Designing a minibinder against ribosomal protein L7/L12

The target was the 50S ribosomal protein L7/L12 from Candidatus Saccharibacteria.

Target sequence: MSELPEKQIKRLRSLIQEAETNLAAARELLNSVVGDGNIVTTPREVIVSAPEGKIIEGVFDGQIMIDQDGKNYPVPANYASKSKLVEGDIMKLTITPEGKFLYKQIGPVERKTVIGTLTHHDDKYFVEVSGREYEILYASVTYFRLREGAQVSVVIPANNAQANWAAVEAAL

Starting minibinder: SRRRLRRAYQLLLQAMQEEMLEFGEQSDEDPGETSFSLEDAPTYAIMLAIKNFLSEQIRELDAQ

The two are predicted to dock like this:
Amino acid sequence: MSELPEKQIKRLRSLIQEAETNLAAARELLNSVVGDGNIVTTPREVIVSAPEGKIIEGVFDGQIMIDQDGKNYPVPANYASKSKLVEGDIMKLTITPEGKFLYKQIGPVERKTVIGTLTHHDDKYFVEVSGREYEILYASVTYFRLREGAQVSVVIPANNAQANWAAVEAAL
Amino acid sequence: SRRRLRRAYQLLLQAMQEEMLEFGEQSDEDPGETSFSLEDAPTYAIMLAIKNFLSEQIRELDAQ
Repeated sequence: MSELPEKQIKRLRSLIQEAETNLAAARELLNSVVGDGNIVTTPREVIVSAPEGKIIEGVFDGQIMIDQDGKNYPVPANYASKSKLVEGDIMKLTITPEGKFLYKQIGPVERKTVIGTLTHHDDKYFVEVSGREYEILYASVTYFRLREGAQVSVVIPANNAQANWAAVEAAL
Repeated sequence: SRRRLRRAYQLLLQAMQEEMLEFGEQSDEDPGETSFSLEDAPTYAIMLAIKNFLSEQIRELDAQ
């Protein structure tokens, strides 16, 4: 009965692997055509995963970490949900000698708690508070077992009126 | 049809979101840390990009 998502995930993983292969081949073909004089900007630094014990600091944007150079780093959604990471939090990424990407929040923004209603549209989840919507992670919907229309306690940046994301604190 | 395509994207989006929940391990040393293996971090980044792509495709279909 819950087998359908697993089969779709397996197929999607296979398609991702094929896409990676096709992208590599397309990149190689493009480089062979434009040749020696013009290089398509390769994301070699982005694709290369050979860490050397580097420490990277960045800002959580509600879903990912963005470093000082504007590079994006994926943050595990279950970690962000359980840790209640808030848009603007300062994060540290350590690439260990063992080859792990370790994430830790090291600088929380000032927070405030608000109560709103869970809504679902555009295949995203939001908490509506006084006519304004804050997006939340899907991982938070599953972790807190939120139901559409439920009242939800969320945490937002206290001093950022431009914030678009909220962290779920509790279902009410 | 547009409805079938939208439904297919929705199913794939949901499956992608569910699979992404399986990534990230709790640190043995600090309960406030999480980790990706070196192999998992690129895979997760691609999954996130595909999730965002599917969301955009659904939005574009709904805007027509």

Nothing was measured experimentally; all structures and binding effects are computational predictions.

Under the L13E+L21K+E33R+L38A variant, interaction with the target was predicted to be strongly disfavoured. The complex could not be modelled reliably. Binder Leu13 had rested against target Asp123, Leu21 against target Ala139 and Thr142, and Leu38 against target Gly99 and Phe101. Exchanging three leucines for charged or small residues may have removed too much nonpolar surface. The starting design remained the running best.

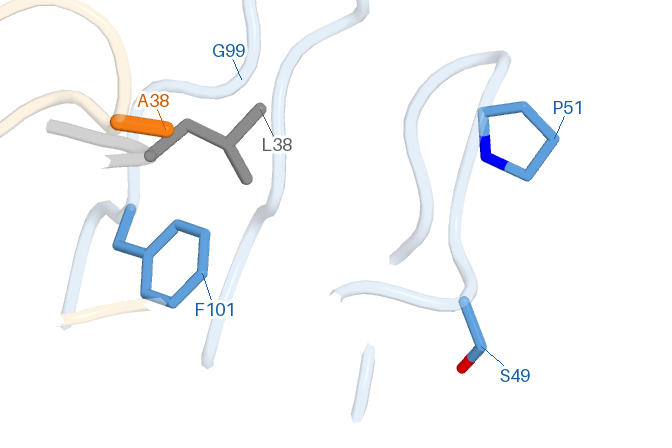
L38A with target Gly99 and Phe101, showing the old side chain in gray, the new one in orange and target residues in blue. Each close-up shows one of several predicted models, with close polar atoms joined by dashes; only those that persist from model to model count as bonds in the text.

Following A41F, the binder was predicted to bind much more strongly. Ala41, in its second helix, had touched only target Phe101, whereas Phe41 also reached Pro74. The pose shifted, bringing binder Ala45 and Leu48 against that proline while binder Phe36 lost target Pro74 and Val75. The ring probably filled hydrophobic space that a methyl group could not. This became the running best.

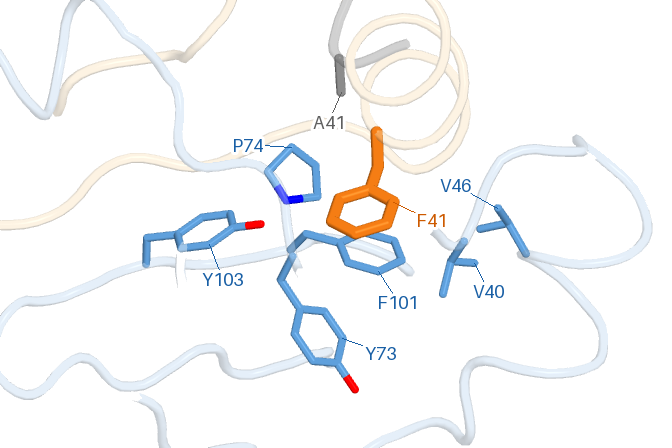
A41F with target Tyr73, Pro74, Phe101 and Tyr103.

Once S1N+Q26W+Y44K+L48I was introduced, the binder was expected to be far weaker, and it was not kept. No dependable pose emerged. Binder Tyr44 had covered target Pro74 and Pro76 and hydrogen-bonded to the Ala77 backbone, with binder Leu48 also against Pro74. Aromatic rings stack well on prolines, so losing the tyrosine is a plausible cause, though untested alone.

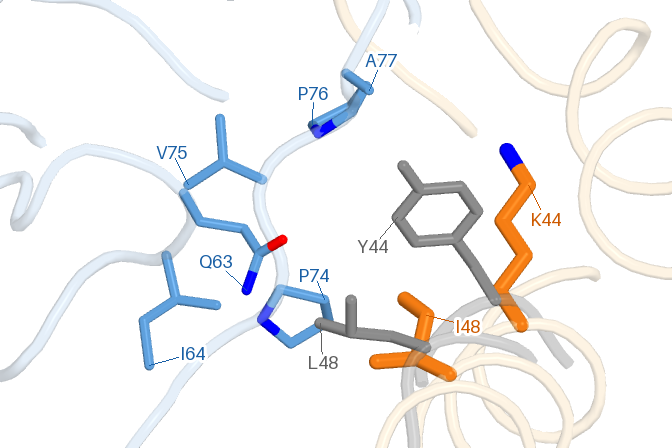
Y44K+L48I laid onto the earlier design's pose, with target Pro74, Pro76 and Ala77.

R6L+E18Y+F36Y+L38E, compared with the running best, was predicted to reduce affinity greatly and was dropped. In the binder's first helix, Leu6 lost the arginine's salt bridge to target Asp123, and Tyr18 only grazed target Tyr138, to which the glutamate had hydrogen-bonded. Binder Gln10 and Phe23 also lost hydrogen bonds as the pose moved. These losses apparently outweighed new hydrogen bonds from binder Tyr36 to target Pro74 and Tyr103, and a contact between binder Glu38 and target Ile47.

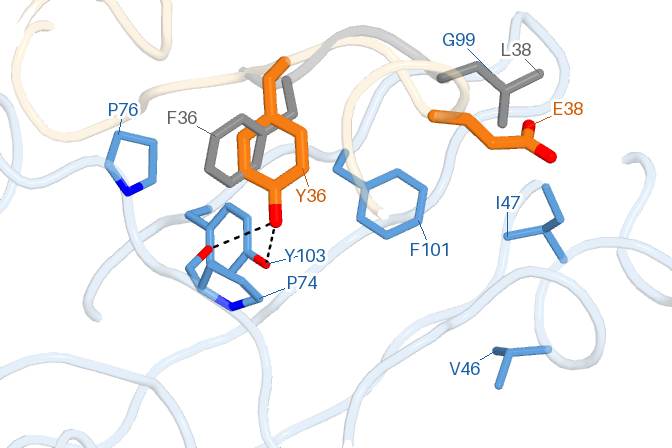
F36Y+L38E with target Ile47, Pro74, Gly99, Phe101 and Tyr103.

Under L13F+D30K+N52L, the modelled interaction was heavily disfavoured, and the variant was discarded. Its placement on the target was uncertain. Asp30, in a binder loop, had formed a salt bridge with target Lys104, so lysine there may have turned attraction into repulsion. The bulkier binder Phe13, replacing a leucine beside target Asp123, could also have contributed.

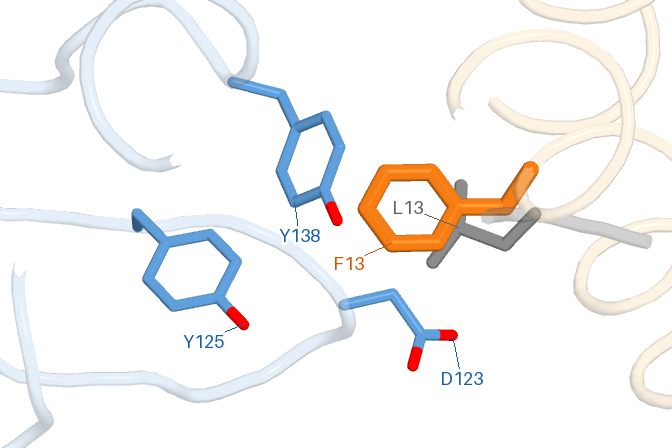
L13F with target Asp123, Tyr125 and Tyr138.

Following E18K+F41I+P42A+Y44M, predicted binding was much weaker, and the running best stood. No trustworthy pose was found. The binder had given up both rings next to target Pro74, along with the glutamate that bonded to target Tyr138. Isoleucine and methionine are hydrophobic but may be poor substitutes for flat aromatic faces.

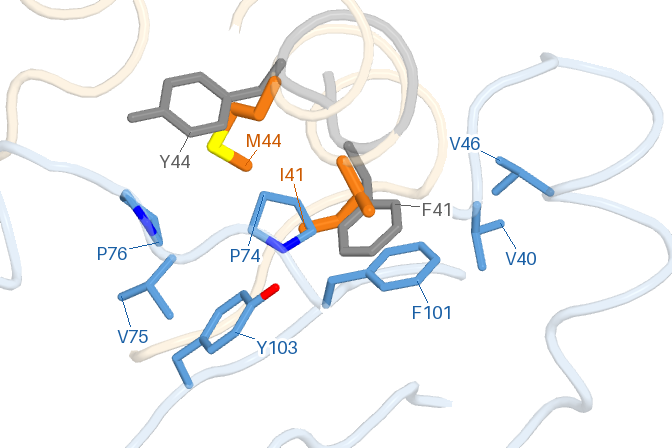
F41I+Y44M laid onto the earlier design's pose, with target Pro74, Pro76 and Phe101.

With L21M, the binder became a weaker one in the prediction, so leucine stayed. Met21, at the end of the first helix, kept the backbone hydrogen bond to target Asn78 and the contacts with Ala139 and Thr142, and added Tyr138. In the shifted pose, binder Glu25 gained a salt bridge to target Lys100, while binder Leu38 left target Phe101. The contacts do not clearly explain the decline, although branched leucine may fit better than flexible methionine.

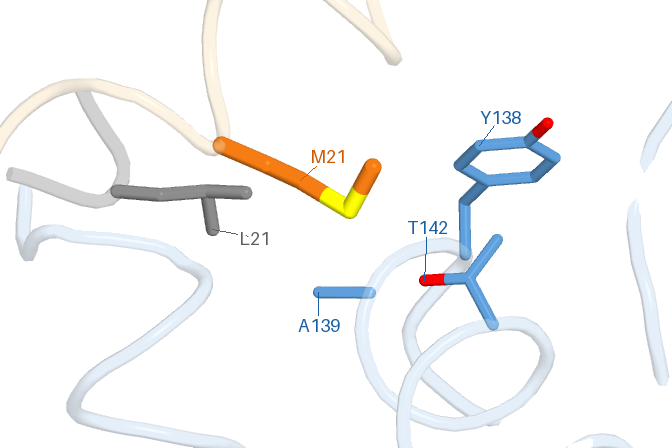
L21M with target Tyr138, Ala139 and Thr142.

L12R+Q14L+F36M+F53W was predicted to enhance affinity relative to the running best, and took its place. Binder Leu14 now lay against target Tyr138 and binder Trp53 against target Leu15, where neither predecessor had made lasting contact. Met36, in the binder's strand, preserved the contacts with target Pro76 and Tyr103 and the backbone pairing with Phe101. Binder Arg12 stayed clear of the target, while Phe41 gained target Leu93 as the pose adjusted. Added hydrophobic contact probably helped, but no replacement can be credited individually.

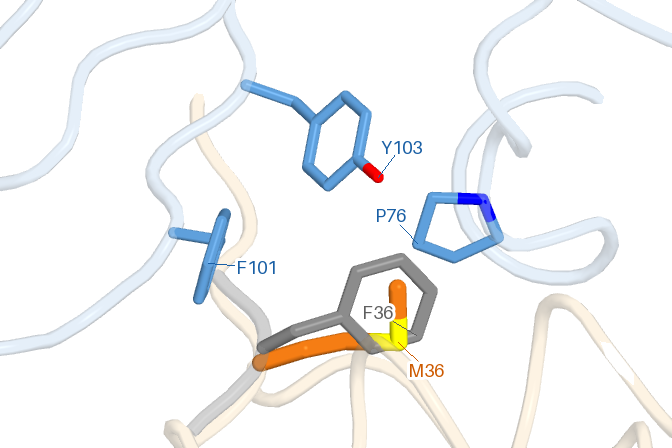
F36M with target Pro76, Phe101 and Tyr103, the old binder laid onto the new pose.

Under E18P+D30E+L38F, interaction was computed to be far less favourable, and the variant was set aside. It gave no reliable complex. Proline could not supply binder Glu18's hydrogen bond to target Tyr138 and tends to disrupt helices. Binder Glu30 kept the charge that had paired with target Lys104 but lengthened its reach, and Phe38 added bulk where leucine had met target Leu30, Gly99 and Phe101.

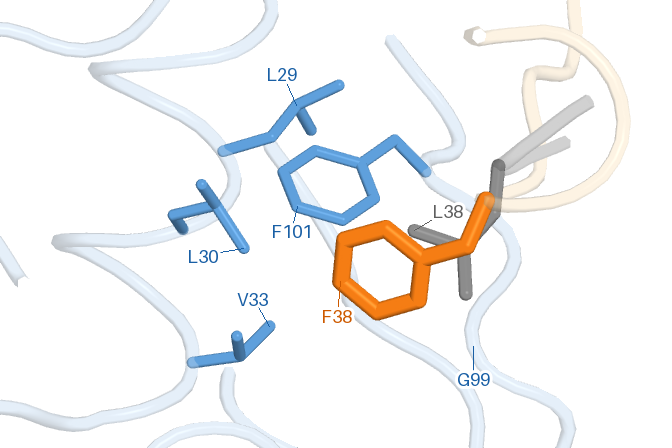
L38F with target Leu30, Gly99 and Phe101.

Following F23L, the binder was expected to bind far more weakly, so phenylalanine was retained. This loop residue had made a backbone hydrogen bond to target Asn78, which Leu23 scarcely reached. Binder Thr34 lost target Pro76 and binder Met36 lost target Tyr103, although binder Pro31 gained a backbone hydrogen bond to target Ser83. Since the original bond used the backbone, the ring may have served to hold the loop in shape.

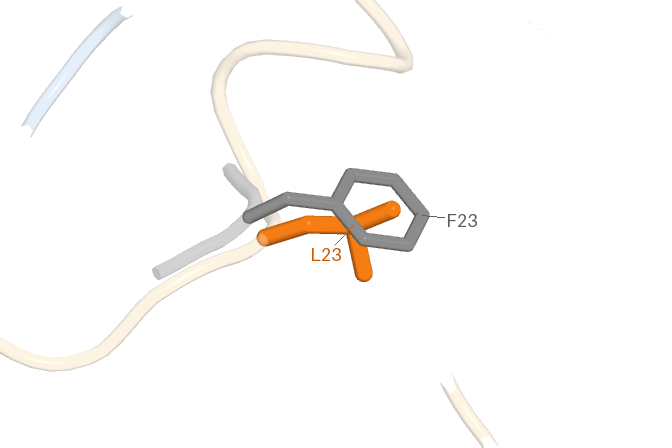
F23L, with the old binder laid onto the new pose and no target residue near enough to be drawn.

Once E22G was introduced, the binder was predicted to be neither appreciably tighter nor weaker, and the replacement was not carried forward. Neither residue at this helix end contacted the target consistently, which may explain the tolerance. A new salt bridge between binder Glu33 and target Lys104 brought no evident benefit.

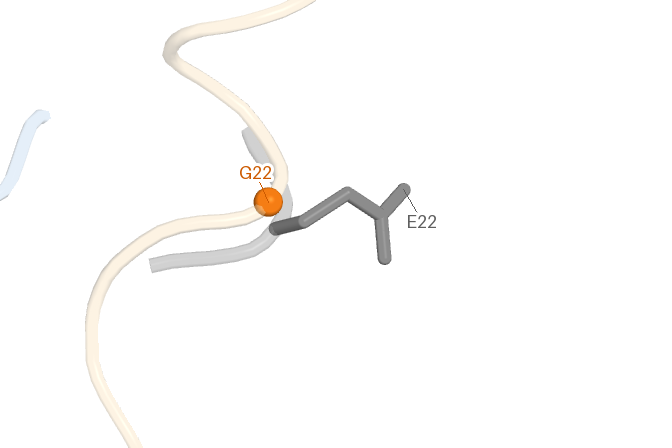
E22G, with no target residue near enough to be drawn.

Q10F+L38Q+Y44R, set against the running best, was predicted to lower affinity sharply and was rejected. The binding pose was unresolved. Phenylalanine could not reproduce binder Gln10's hydrogen bond to target Asp123, and arginine removed the ring covering target Pro74 and Pro76. Binder Gln38 put a polar group near target Phe101, but its share of the loss is unknown.

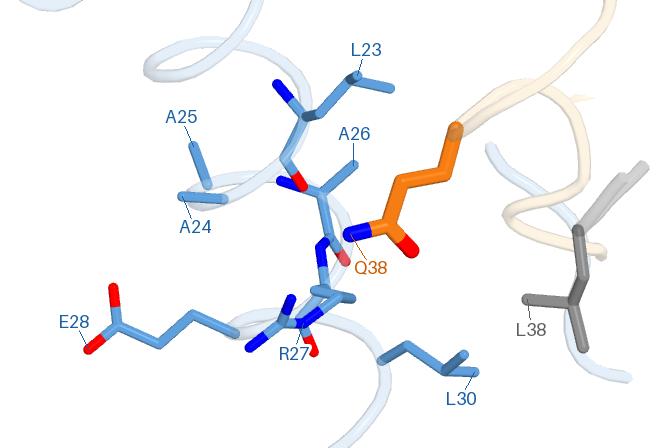
L38Q laid onto the earlier design's pose, with target Leu23, Ala26, Arg27 and Leu30.

Under G24T+D30F+M36F+Y44L, predicted interaction was again strongly disfavoured, leaving the running best unchanged. No credible pose was obtained. Binder Gly24 had made a backbone hydrogen bond to target Asn78, and threonine may have restricted that loop. The binder also lost the charge facing target Lys104 and the tyrosine over the target prolines. Phe36 had been accommodated earlier, making it a less likely cause.

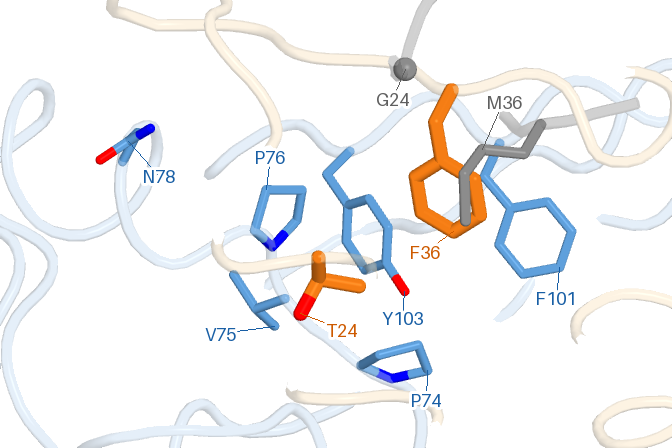
M36F+G24T with target Pro76, Asn78, Phe101 and Tyr103.

Following T34A+L38E+S55Q, the binder was predicted to bind more strongly, and this became the running best. In the strand, Ala34 kept its contact with target Tyr79 and backbone pairing with Tyr103, but lost the threonine's packing against Pro76 and Tyr103. Binder Glu38 left target Leu30 and Phe101 and made a backbone hydrogen bond with Gly99, while Gln55 only brushed target Asp123 and Lys124. The gain may have come from the shifted loop, where binder Gln26 met target Lys82, and both Gln26 and Pro31 hydrogen-bonded to target Ser83. L38E had also appeared in a much poorer variant, so its own effect remains unclear.

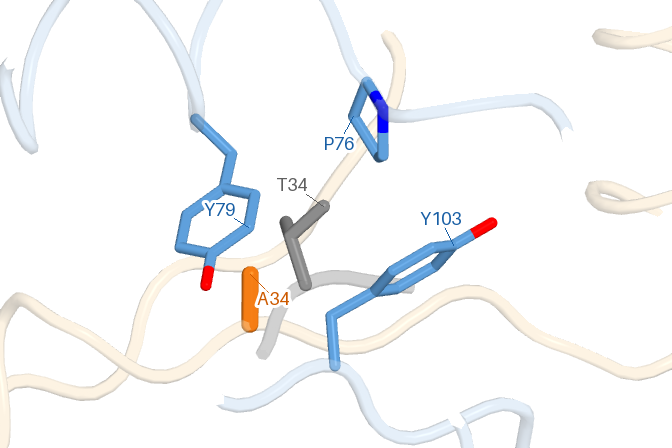
T34A with target Pro76, Tyr79 and Tyr103.

With E25T+A49E+E60I, the binder was computed to be about as tight as before, and the replacements were not adopted. Binder positions 25 and 60 made no persistent target contact before or after. Glu49, in the second helix, newly touched target Leu29 and Val46, but a charged group probably gains little from such nonpolar neighbours.

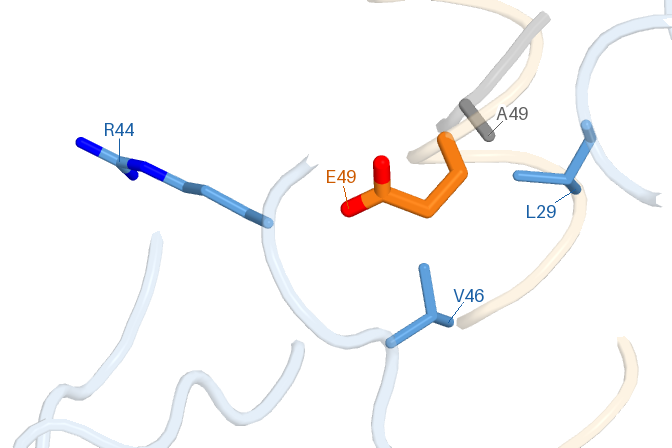
A49E with target Leu29, Arg44 and Val46.

E19D+L21M+E33V+A34R, compared with the running best, was predicted to cut affinity substantially and was not kept. Binder Asp19 made no stable contact, Met21 again reached target Tyr138, Val33 added target Lys104 to its Leu102 contact, and Arg34 preserved the strand pairing. However, the pose moved, and the binder loop lost its hydrogen bonds from Gln26 and Pro31 to target Ser83 and from Gly32 to target Tyr79. That loss may explain the result, together with L21M, which was unfavourable alone.

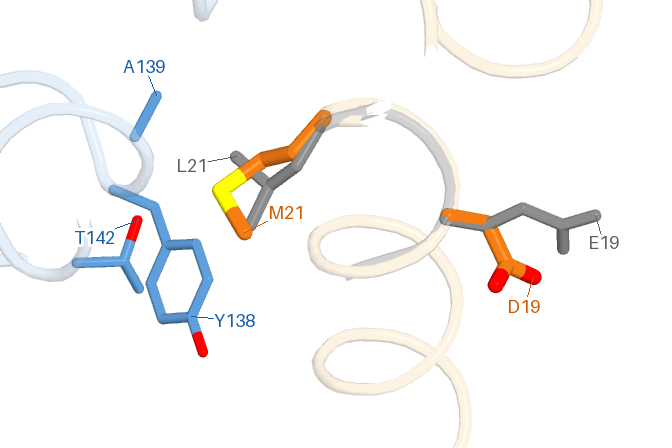
L21M+E19D with target Tyr138, Ala139 and Thr142, the old binder laid onto the new pose.

The best design overall carried L12R+Q14L+T34A+F36M+L38E+A41F+F53W+S55Q. It was predicted to bind far better than the starting design, with a confidently modelled interface.

Final minibinder: SRRRLRRAYQLRLLAMQEEMLEFGEQSDEDPGEASMSEEDFPTYAIMLAIKNWLQEQIRELDAQ

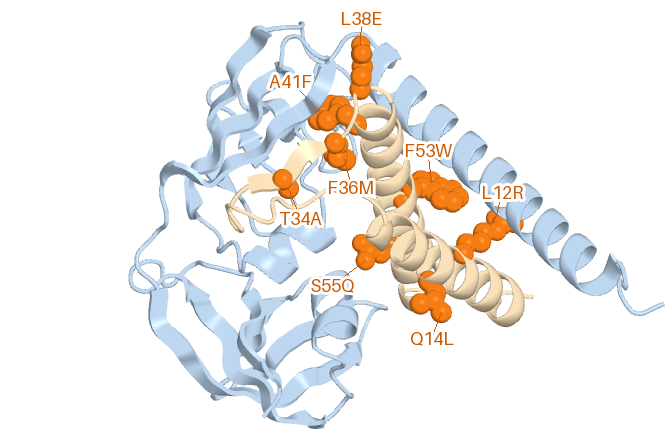
The whole final complex, with the target pale blue, the binder pale orange and side chains that differ from the start as orange spheres.

For this target, the predictions favour a binder strand whose positions 34 and 36 pair through the backbone with target Tyr103 and Phe101, beside a nonpolar cover for target Pro74 and Pro76. Binder Phe41 has the clearest support, having improved predicted binding alone. Tyr44 appears worth keeping, since every variant replacing it fared badly, though always alongside other changes.

In the binder's first helix, the predictions favour Arg6 and Gln10 as polar partners for target Asp123, Glu18 for target Tyr138, and leucine at 21 against target Ala139 and Thr142. In the loop, they favour Phe23, Asp30 opposite target Lys104, and hydrogen bonds to target Tyr79 and Ser83. Hydrophobic residues at binder positions 14 and 53, the latter finally against target Ala24 and Glu28, have support only as part of a group. The changes to avoid, by these predictions, are L21M, F23L, and combinations that strip away the aromatic cover or the polar anchors.